# Antibody substitutions at the surface of a bacterial toxin

The target is a toxin, or possibly one domain of it, from the Bacteroidota/Chlorobiota group. Its binding site is largely helical, bordered by strands and loops.

Target sequence: MAEYKLTNKAVEDISKIWDYTFEVWSENQADKYYDELISNCQEIAENPDLRKSYEGISKQLLGMKANRHIIFYRTLSESYVEITRILHERMDLKKRITE

Starting antibody Fv: VH: EVQLVESGGGLVQPGGSLRLSCAASGFTSRVYIINWVRQAPGKGLEWVGEILILRSLHTTHYAESVKGRFTISRDDSKNSLYLQMNSLKTEDTAVYYCARRFLKGDPDFGPDGGFAPWGQGTTVTVSS VL: DIVMTQTPLSLSVTPGQPASISCKSSQSVTFDDGNNYLNWVLQKPGQSPQRLIYEASKRASGVPDRFSGSGSGTDFTLKISRVEAEDVGVYYCMQDYSFLTFGQGTKLEIK

Predicted structure:
Amino acid sequence: MAEYKLTNKAVEDISKIWDYTFEVWSENQADKYYDELISNCQEIAENPDLRKSYEGISKQLLGMKANRHIIFYRTLSESYVEITRILHERMDLKKRITE
Amino acid sequence: EVQLVESGGGLVQPGGSLRLSCAASGFTSRVYIINWVRQAPGKGLEWVGEILILRSLHTTHYAESVKGRFTISRDDSKNSLYLQMNSLKTEDTAVYYCARRFLKGDPDFGPDGGFAPWGQGTTVTVSS
Amino acid sequence: DIVMTQTPLSLSVTPGQPASISCKSSQSVTFDDGNNYLNWVLQKPGQSPQRLIYEASKRASGVPDRFSGSGSGTDFTLKISRVEAEDVGVYYCMQDYSFLTFGQGTKLEIK
């Protein structure tokens, strides 16, 4: 089974997204959105080659849109993807990823 | 203050089972990572697995050497985490530690860096 | 998995002299924004591991300033400017970029 692994930076991104969603909407929405993000990470692992390239931002970087966010990842090996960042689509992605 | 106390170690025969506990206190964050790390006698430190806690939600990951045999779980009523070890092998003999990883922006992330102090560990011996 | 390789694996030092330990990772543990997910821990004889350095170069609370860390990407170094008797033990580098993995350890002894 293809698998994904999260960098600690991606875990920090998920935590911030949960906090923001909780503050703006609700606990139920924050939990639901978390589950959607995790489900999308698994989908990426199963189908890594069908996603958008972001090599203009960083070498070998790929991304998948999940609702209002982009899940950034790299293929580590034949069976694993590494989820590097999860950032809001309206952010300055190059700045947030490189700074 | 953040404190982690491991317990539940003991002597068990190969093929047996044992459940370790990690009692956590002093946590104010709703998002954190707890790692299980072990050290075989005379050997170095080895990662066993993790649980990422998001309030009522969690996700777990395991080292290949323990996948399918070990399970990390939580009991919110006791503020405790467990490492259930099944199908134990002599190679699983070790001192087991739980270690908390703080995230940046975590209110518990202080001048002590990204990890809480390590506990004393609990010893598991798998022997005939 | 990220493999961490330490050199040397054993180090014998006269008190007051410097010591240096190298740690190399099989892939970068420096994030694209420059953050280093590299730690050093010390395990003194008969004790649990204790924190020394986090984020490659930041000393944990209570750690003397004779300990310093440096490096980025795949190459990291722990230096002790003047080794004292209380510094004996096994030093591990540990990455927390993705899960945890440890170097093999470097045993520091006093001559």

All structures and binding effects here are computed predictions, not measurements. Numbering is sequential along each chain, and residues without a heavy-chain or light-chain label belong to the target. Each step modifies the baseline, the best design so far.

## 1. Heavy-chain L57Y

Q: Does predicted binding go down after this substitution?

A: No, it goes up, and L57Y joins the baseline. In CDR-H2, leucine lies against Asp31 and Tyr34, whereas tyrosine reaches Ile38, as heavy-chain Leu54 now does. The larger ring may cover this helical surface better.

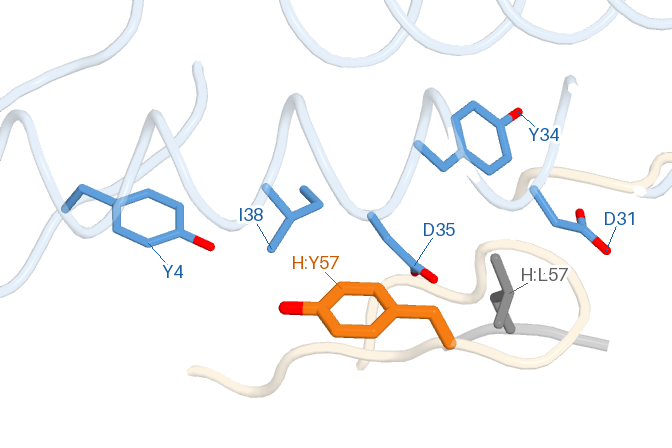
Heavy-chain L57Y, old side chain gray and new orange, with target Asp31, Tyr34 and Ile38 in blue. Dashes in these pictures mark polar contacts in a single prediction; only those that persist from model to model count as bonds in the text.

## 2. Heavy-chain R55Y and light-chain F31S

Q: Keep or toss this pair?

A: Toss; predicted binding worsens. Tyrosine trades arginine's salt bridges with Glu27 and Asp31 for Tyr34 packing and an Asp19 hydrogen bond. In CDR-L1, serine loses phenylalanine's Thr7 contact. Either change could be responsible.

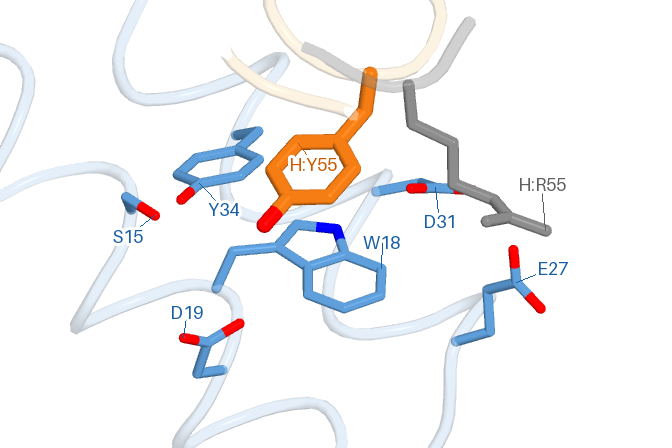
Heavy-chain R55Y with target Trp18, Asp19, Glu27, Asp31 and Tyr34.

## 3. Heavy-chain R55G and light-chain S98T

Q: Is this variant tighter or looser than the baseline?

A: Far tighter in the model, and both substitutions carry forward. Glycine gives up arginine's salt bridges, but heavy-chain Leu54 and Tyr57 shift from Ile38 toward Trp18 and Tyr34, perhaps because the loop settles more freely. Threonine retains serine's Lys5 packing without its hydrogen bond. Neither change can be credited alone.

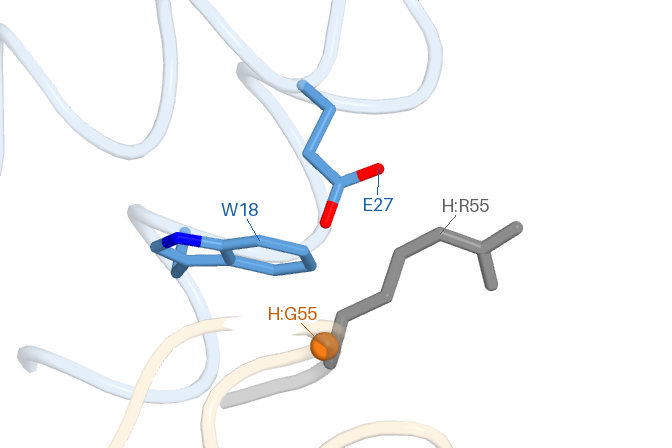
Heavy-chain R55G near target Trp18 and Glu27, with the old binder overlaid on the new pose.

## 4. Heavy-chain L54Y

Q: Does tyrosine improve complementarity?

A: No, computed binding worsens. It hydrogen-bonds to Asp35 and reaches Ile38 but abandons leucine's Trp18 contact, while heavy-chain Leu52 and Tyr57 also lose packing. The ring may be too bulky here.

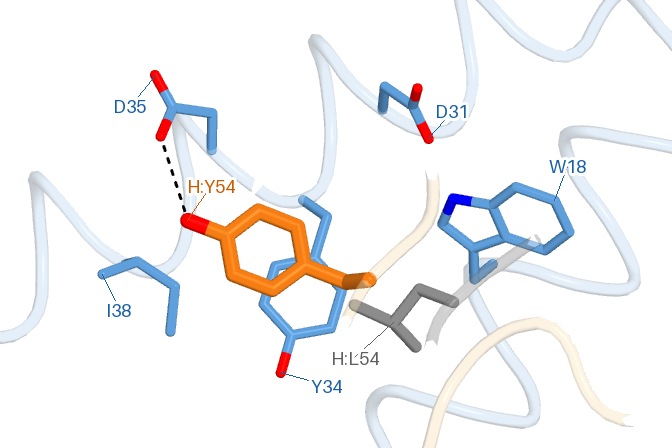
Heavy-chain L54Y with target Trp18, Tyr34, Asp35 and Ile38.

## 5. Light-chain F99I

Q: Would binding be weaker or stronger?

A: Weaker, the model suggests. This CDR-L3 phenylalanine only grazes Asn8, and isoleucine only grazes Lys5. With contacts gained elsewhere, the interface offers no clear explanation.

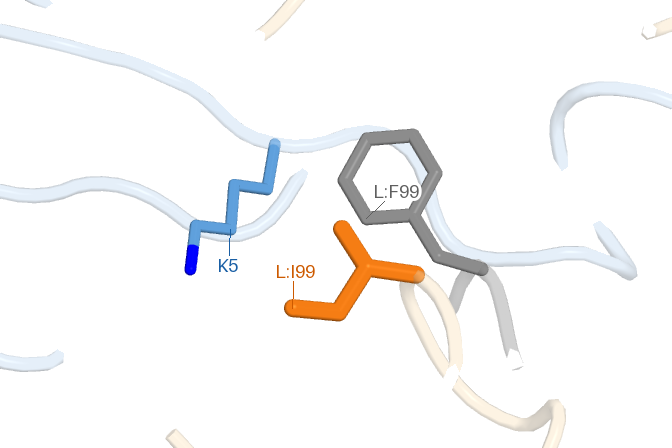
Light-chain F99I with target Lys5.

## 6. Heavy-chain R30I

Q: Does predicted binding fall?

A: Yes, it falls. Packing at this CDR-H1 position moves from Phe22 to Trp18. A branched, nonpolar side chain may suit it less than a polar one.

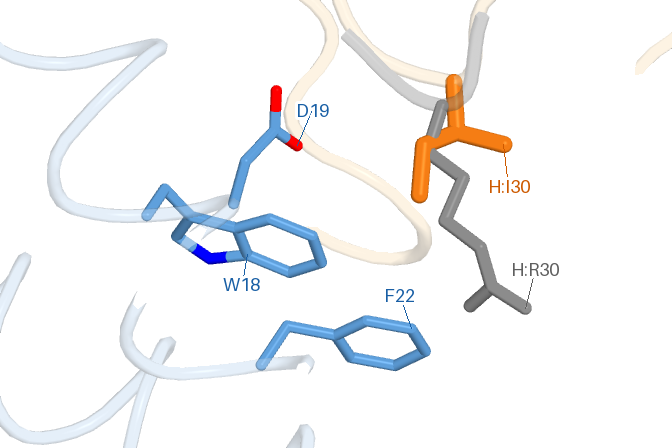
Heavy-chain R30I with target Trp18, Asp19 and Phe22.

## 7. Heavy-chain S56Y and R101S

Q: Keep or toss these two?

A: Toss; modelled binding weakens. Tyrosine forfeits serine's hydrogen bonds to Glu27, and shortening the CDR-H3 arginine removes its Asn8 packing. Neither replacement holds a steady contact, so both losses may matter.

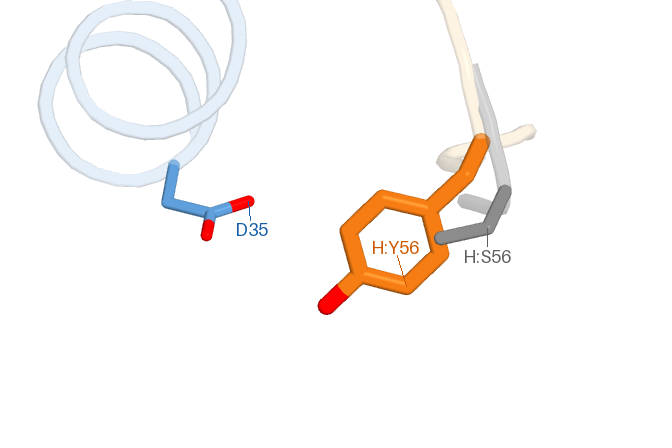
Heavy-chain S56Y near target Asp35, with the old binder overlaid on the new pose.

## 8. Heavy-chain S56N

Q: Does asparagine make a tighter or looser binder?

A: Neither; predicted affinity roughly matches the baseline, so serine stays. The backbone hydrogen bond to Glu27 disappears, but the side chain still bonds there, which may suffice.

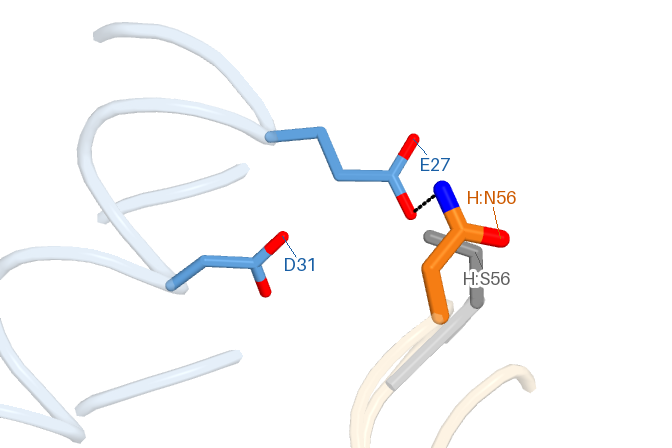
Heavy-chain S56N with target Glu27 and Asp31.

## 9. Light-chain Y97L

Q: Does leucine improve the fit?

A: No, predicted binding worsens. It preserves Thr7 packing and the backbone bond with Asn8 but loses both packing and hydrogen bonding with Glu82. Tyrosine's reach and hydroxyl probably suit that carboxylate.

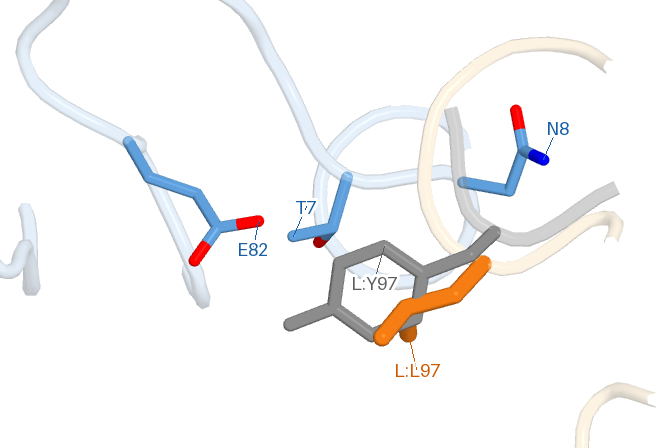
Light-chain Y97L with target Thr7, Asn8 and Glu82.

## 10. Light-chain Q27W

Q: Would this variant bind more weakly or more strongly?

A: More weakly, by prediction. The CDR-L1 glutamine hydrogen-bonds to Glu82, while tryptophan finds no lasting partner. This again suggests that Glu82 rewards a well-placed donor.

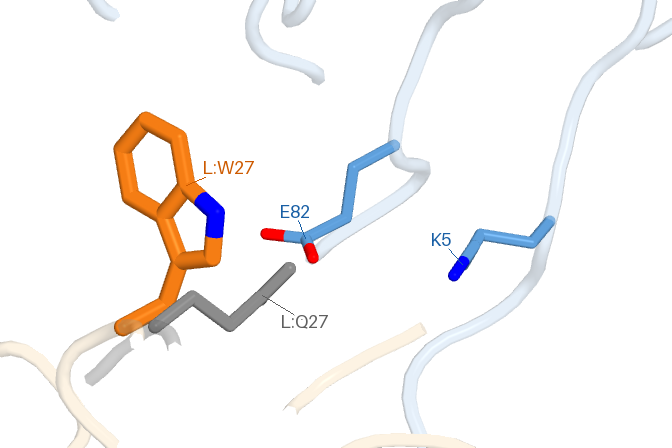
Light-chain Q27W with target Lys5 and Glu82.

## 11. Heavy-chain L54V

Q: Does computed binding drop?

A: No, it rises, and L54V enters the baseline. Valine keeps Trp18 and Tyr34 and adds Ile14, while heavy-chain Ser56 gains a backbone bond to Asp31. A compact side chain may seat the loop closer to this hydrophobic patch.

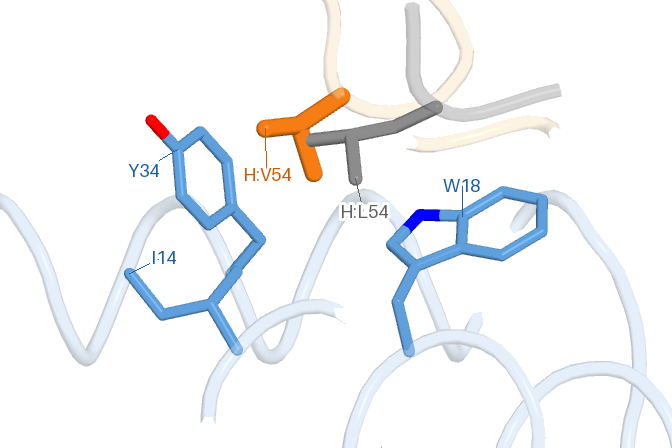
Heavy-chain L54V with target Ile14, Trp18 and Tyr34.

## 12. Heavy-chain R30N

Q: Keep or toss, binding-wise?

A: Either; predicted binding is about level, and arginine remains. Asparagine still touches Trp18 without arginine's Glu27 salt bridge, suggesting that the charge is dispensable.

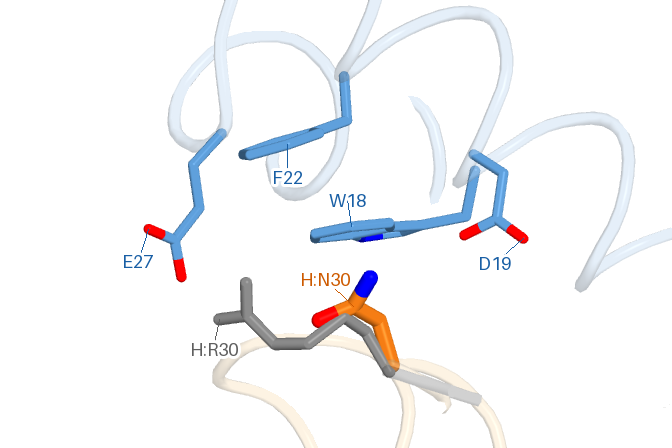
Heavy-chain R30N with target Trp18 and Glu27.

## 13. Heavy-chain L103F and light-chain T98I

Q: Is this pair tighter or looser than the baseline?

A: Neither; modelled affinity is similar, and the baseline stands. Phenylalanine adds Ser15 to leucine's Val11 and Glu12 contacts, and isoleucine extends beyond Lys5 to Thr7, Tyr80 and Glu82. Hydrogen bonds lost elsewhere, to Asn8 and Glu12, may offset these gains.

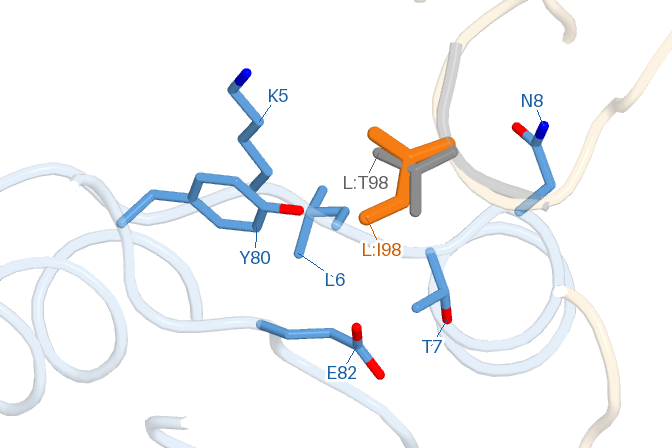
Light-chain T98I with target Lys5, Thr7, Tyr80 and Glu82.

## 14. Light-chain T98N

Q: Does asparagine improve complementarity?

A: No, predicted binding is essentially unchanged, so threonine stays. Both small polar side chains rest against Lys5, apparently doing the same job.

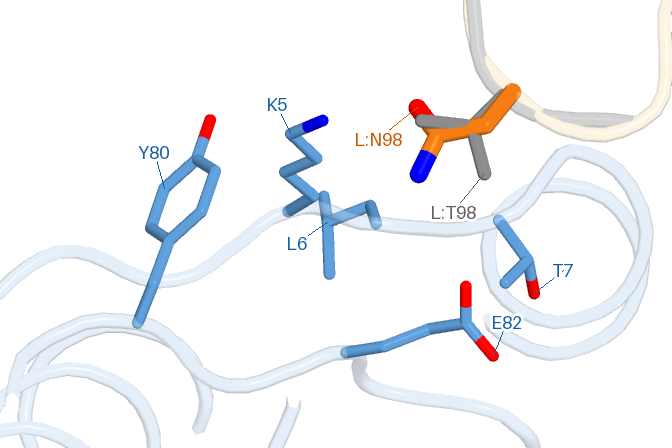
Light-chain T98N with target Lys5, Thr7 and Glu82.

## 15. Heavy-chain V54M

Q: Would methionine make binding weaker or stronger?

A: Weaker is the prediction. It touches Ile14, Trp18 and Tyr34 as valine does, but backbone bonds from heavy-chain Ser56 to Asp31 and heavy-chain Phe102 to Asn8 vanish. Its length may displace the loops.

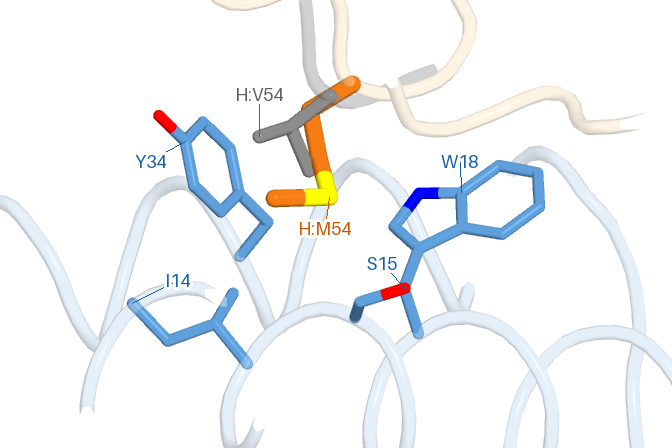
Heavy-chain V54M with target Ile14, Trp18 and Tyr34.

## 16. Heavy-chain L103H and light-chain F31D

Q: Does predicted binding decline at this step?

A: Yes, it declines. Histidine exchanges Val11 packing for a Ser15 hydrogen bond. Aspartate merely brushes Lys9, where phenylalanine covers Thr7, Lys9, Thr84 and Arg85. Several CDR-H3 hydrogen bonds also go. Lost nonpolar packing at either position could contribute.

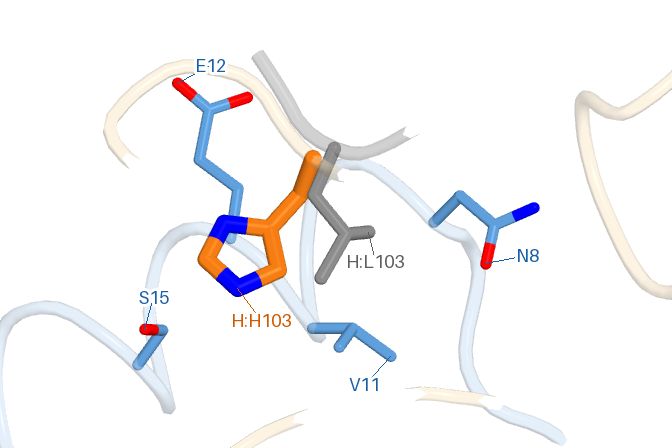
Heavy-chain L103H with target Val11, Glu12 and Ser15.

## 17. Heavy-chain K104Y

Q: Keep or toss the tyrosine?

A: Either; computed binding holds about steady, and lysine stays. Both bond to Glu12 through their backbone, which may explain the tolerance. Tyrosine adds packing there, while heavy-chain Phe102 loses its Asn8 bond.

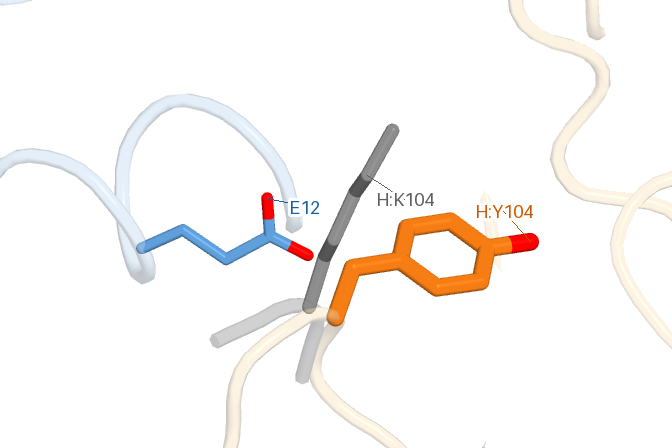
Heavy-chain K104Y with target Glu12.

## 18. Heavy-chain V54F and light-chain F99Q

Q: Is this variant tighter or looser than the baseline?

A: Far looser in the model. The heavy-chain phenylalanine gains Val11 but loses Trp18, and glutamine adds a Lys5 hydrogen bond. Backbone bonds to Asn8 and Ile97 disappear elsewhere. Crowding at heavy-chain position 54 would fit earlier steps, but the two effects cannot be separated.

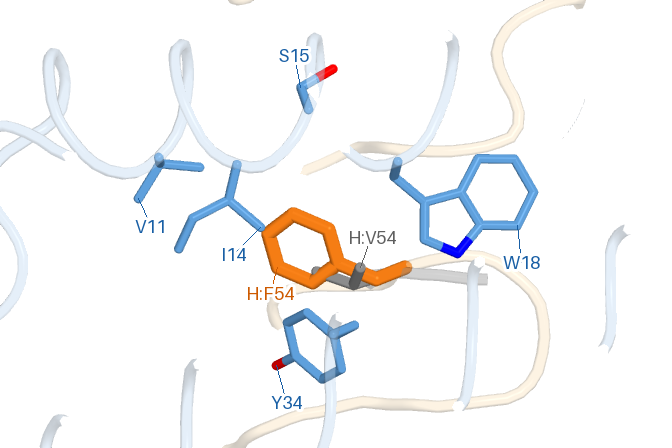
Heavy-chain V54F with target Val11, Ile14, Trp18 and Tyr34.

## What the target wants

The best design carries heavy-chain L54V, R55G and L57Y with light-chain S98T. It is predicted to bind far better than the start, with a confidently modelled interface.

Final sequence: VH: EVQLVESGGGLVQPGGSLRLSCAASGFTSRVYIINWVRQAPGKGLEWVGEILIVGSYHTTHYAESVKGRFTISRDDSKNSLYLQMNSLKTEDTAVYYCARRFLKGDPDFGPDGGFAPWGQGTTVTVSS VL: DIVMTQTPLSLSVTPGQPASISCKSSQSVTFDDGNNYLNWVLQKPGQSPQRLIYEASKRASGVPDRFSGSGSGTDFTLKISRVEAEDVGVYYCMQDYTFLTFGQGTKLEIK

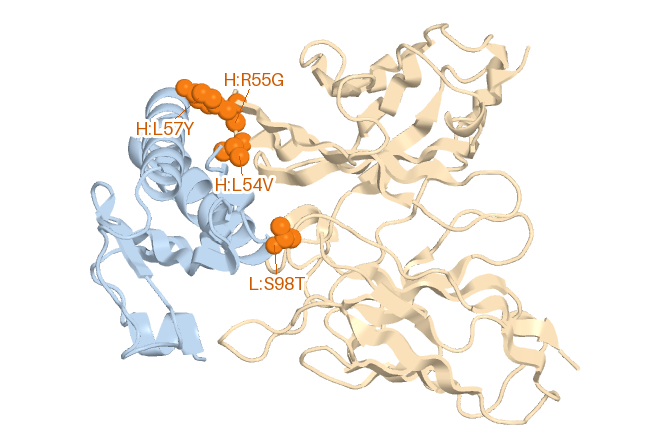
The final complex, target pale blue and binder pale orange, with side chains that differ from the start as orange spheres.

In the heavy chain, the predictions favor compact, hydrophobic valine at 54 against target Ile14, Trp18 and Tyr34, a small hydrogen-bonding residue at 56, and tyrosine at 57. Heavy-chain Gly55 is supported only together with light-chain Thr98. CDR-H3 supplies hydrogen bonds to Asn8 and Glu12, with nonpolar heavy-chain Leu103 covering Val11.

On the other side of the site, they favor light-chain Gln27 and Tyr97 as donors to Glu82, along with aromatic light-chain Phe99 and, on evidence from paired substitutions only, light-chain Phe31.

They disfavor long or aromatic side chains at heavy-chain 54, isoleucine at heavy-chain 30, and removing Glu82's partners. Extra packing brings no predicted benefit where it comes at the cost of the hydrogen bonds to Asn8 and Glu12.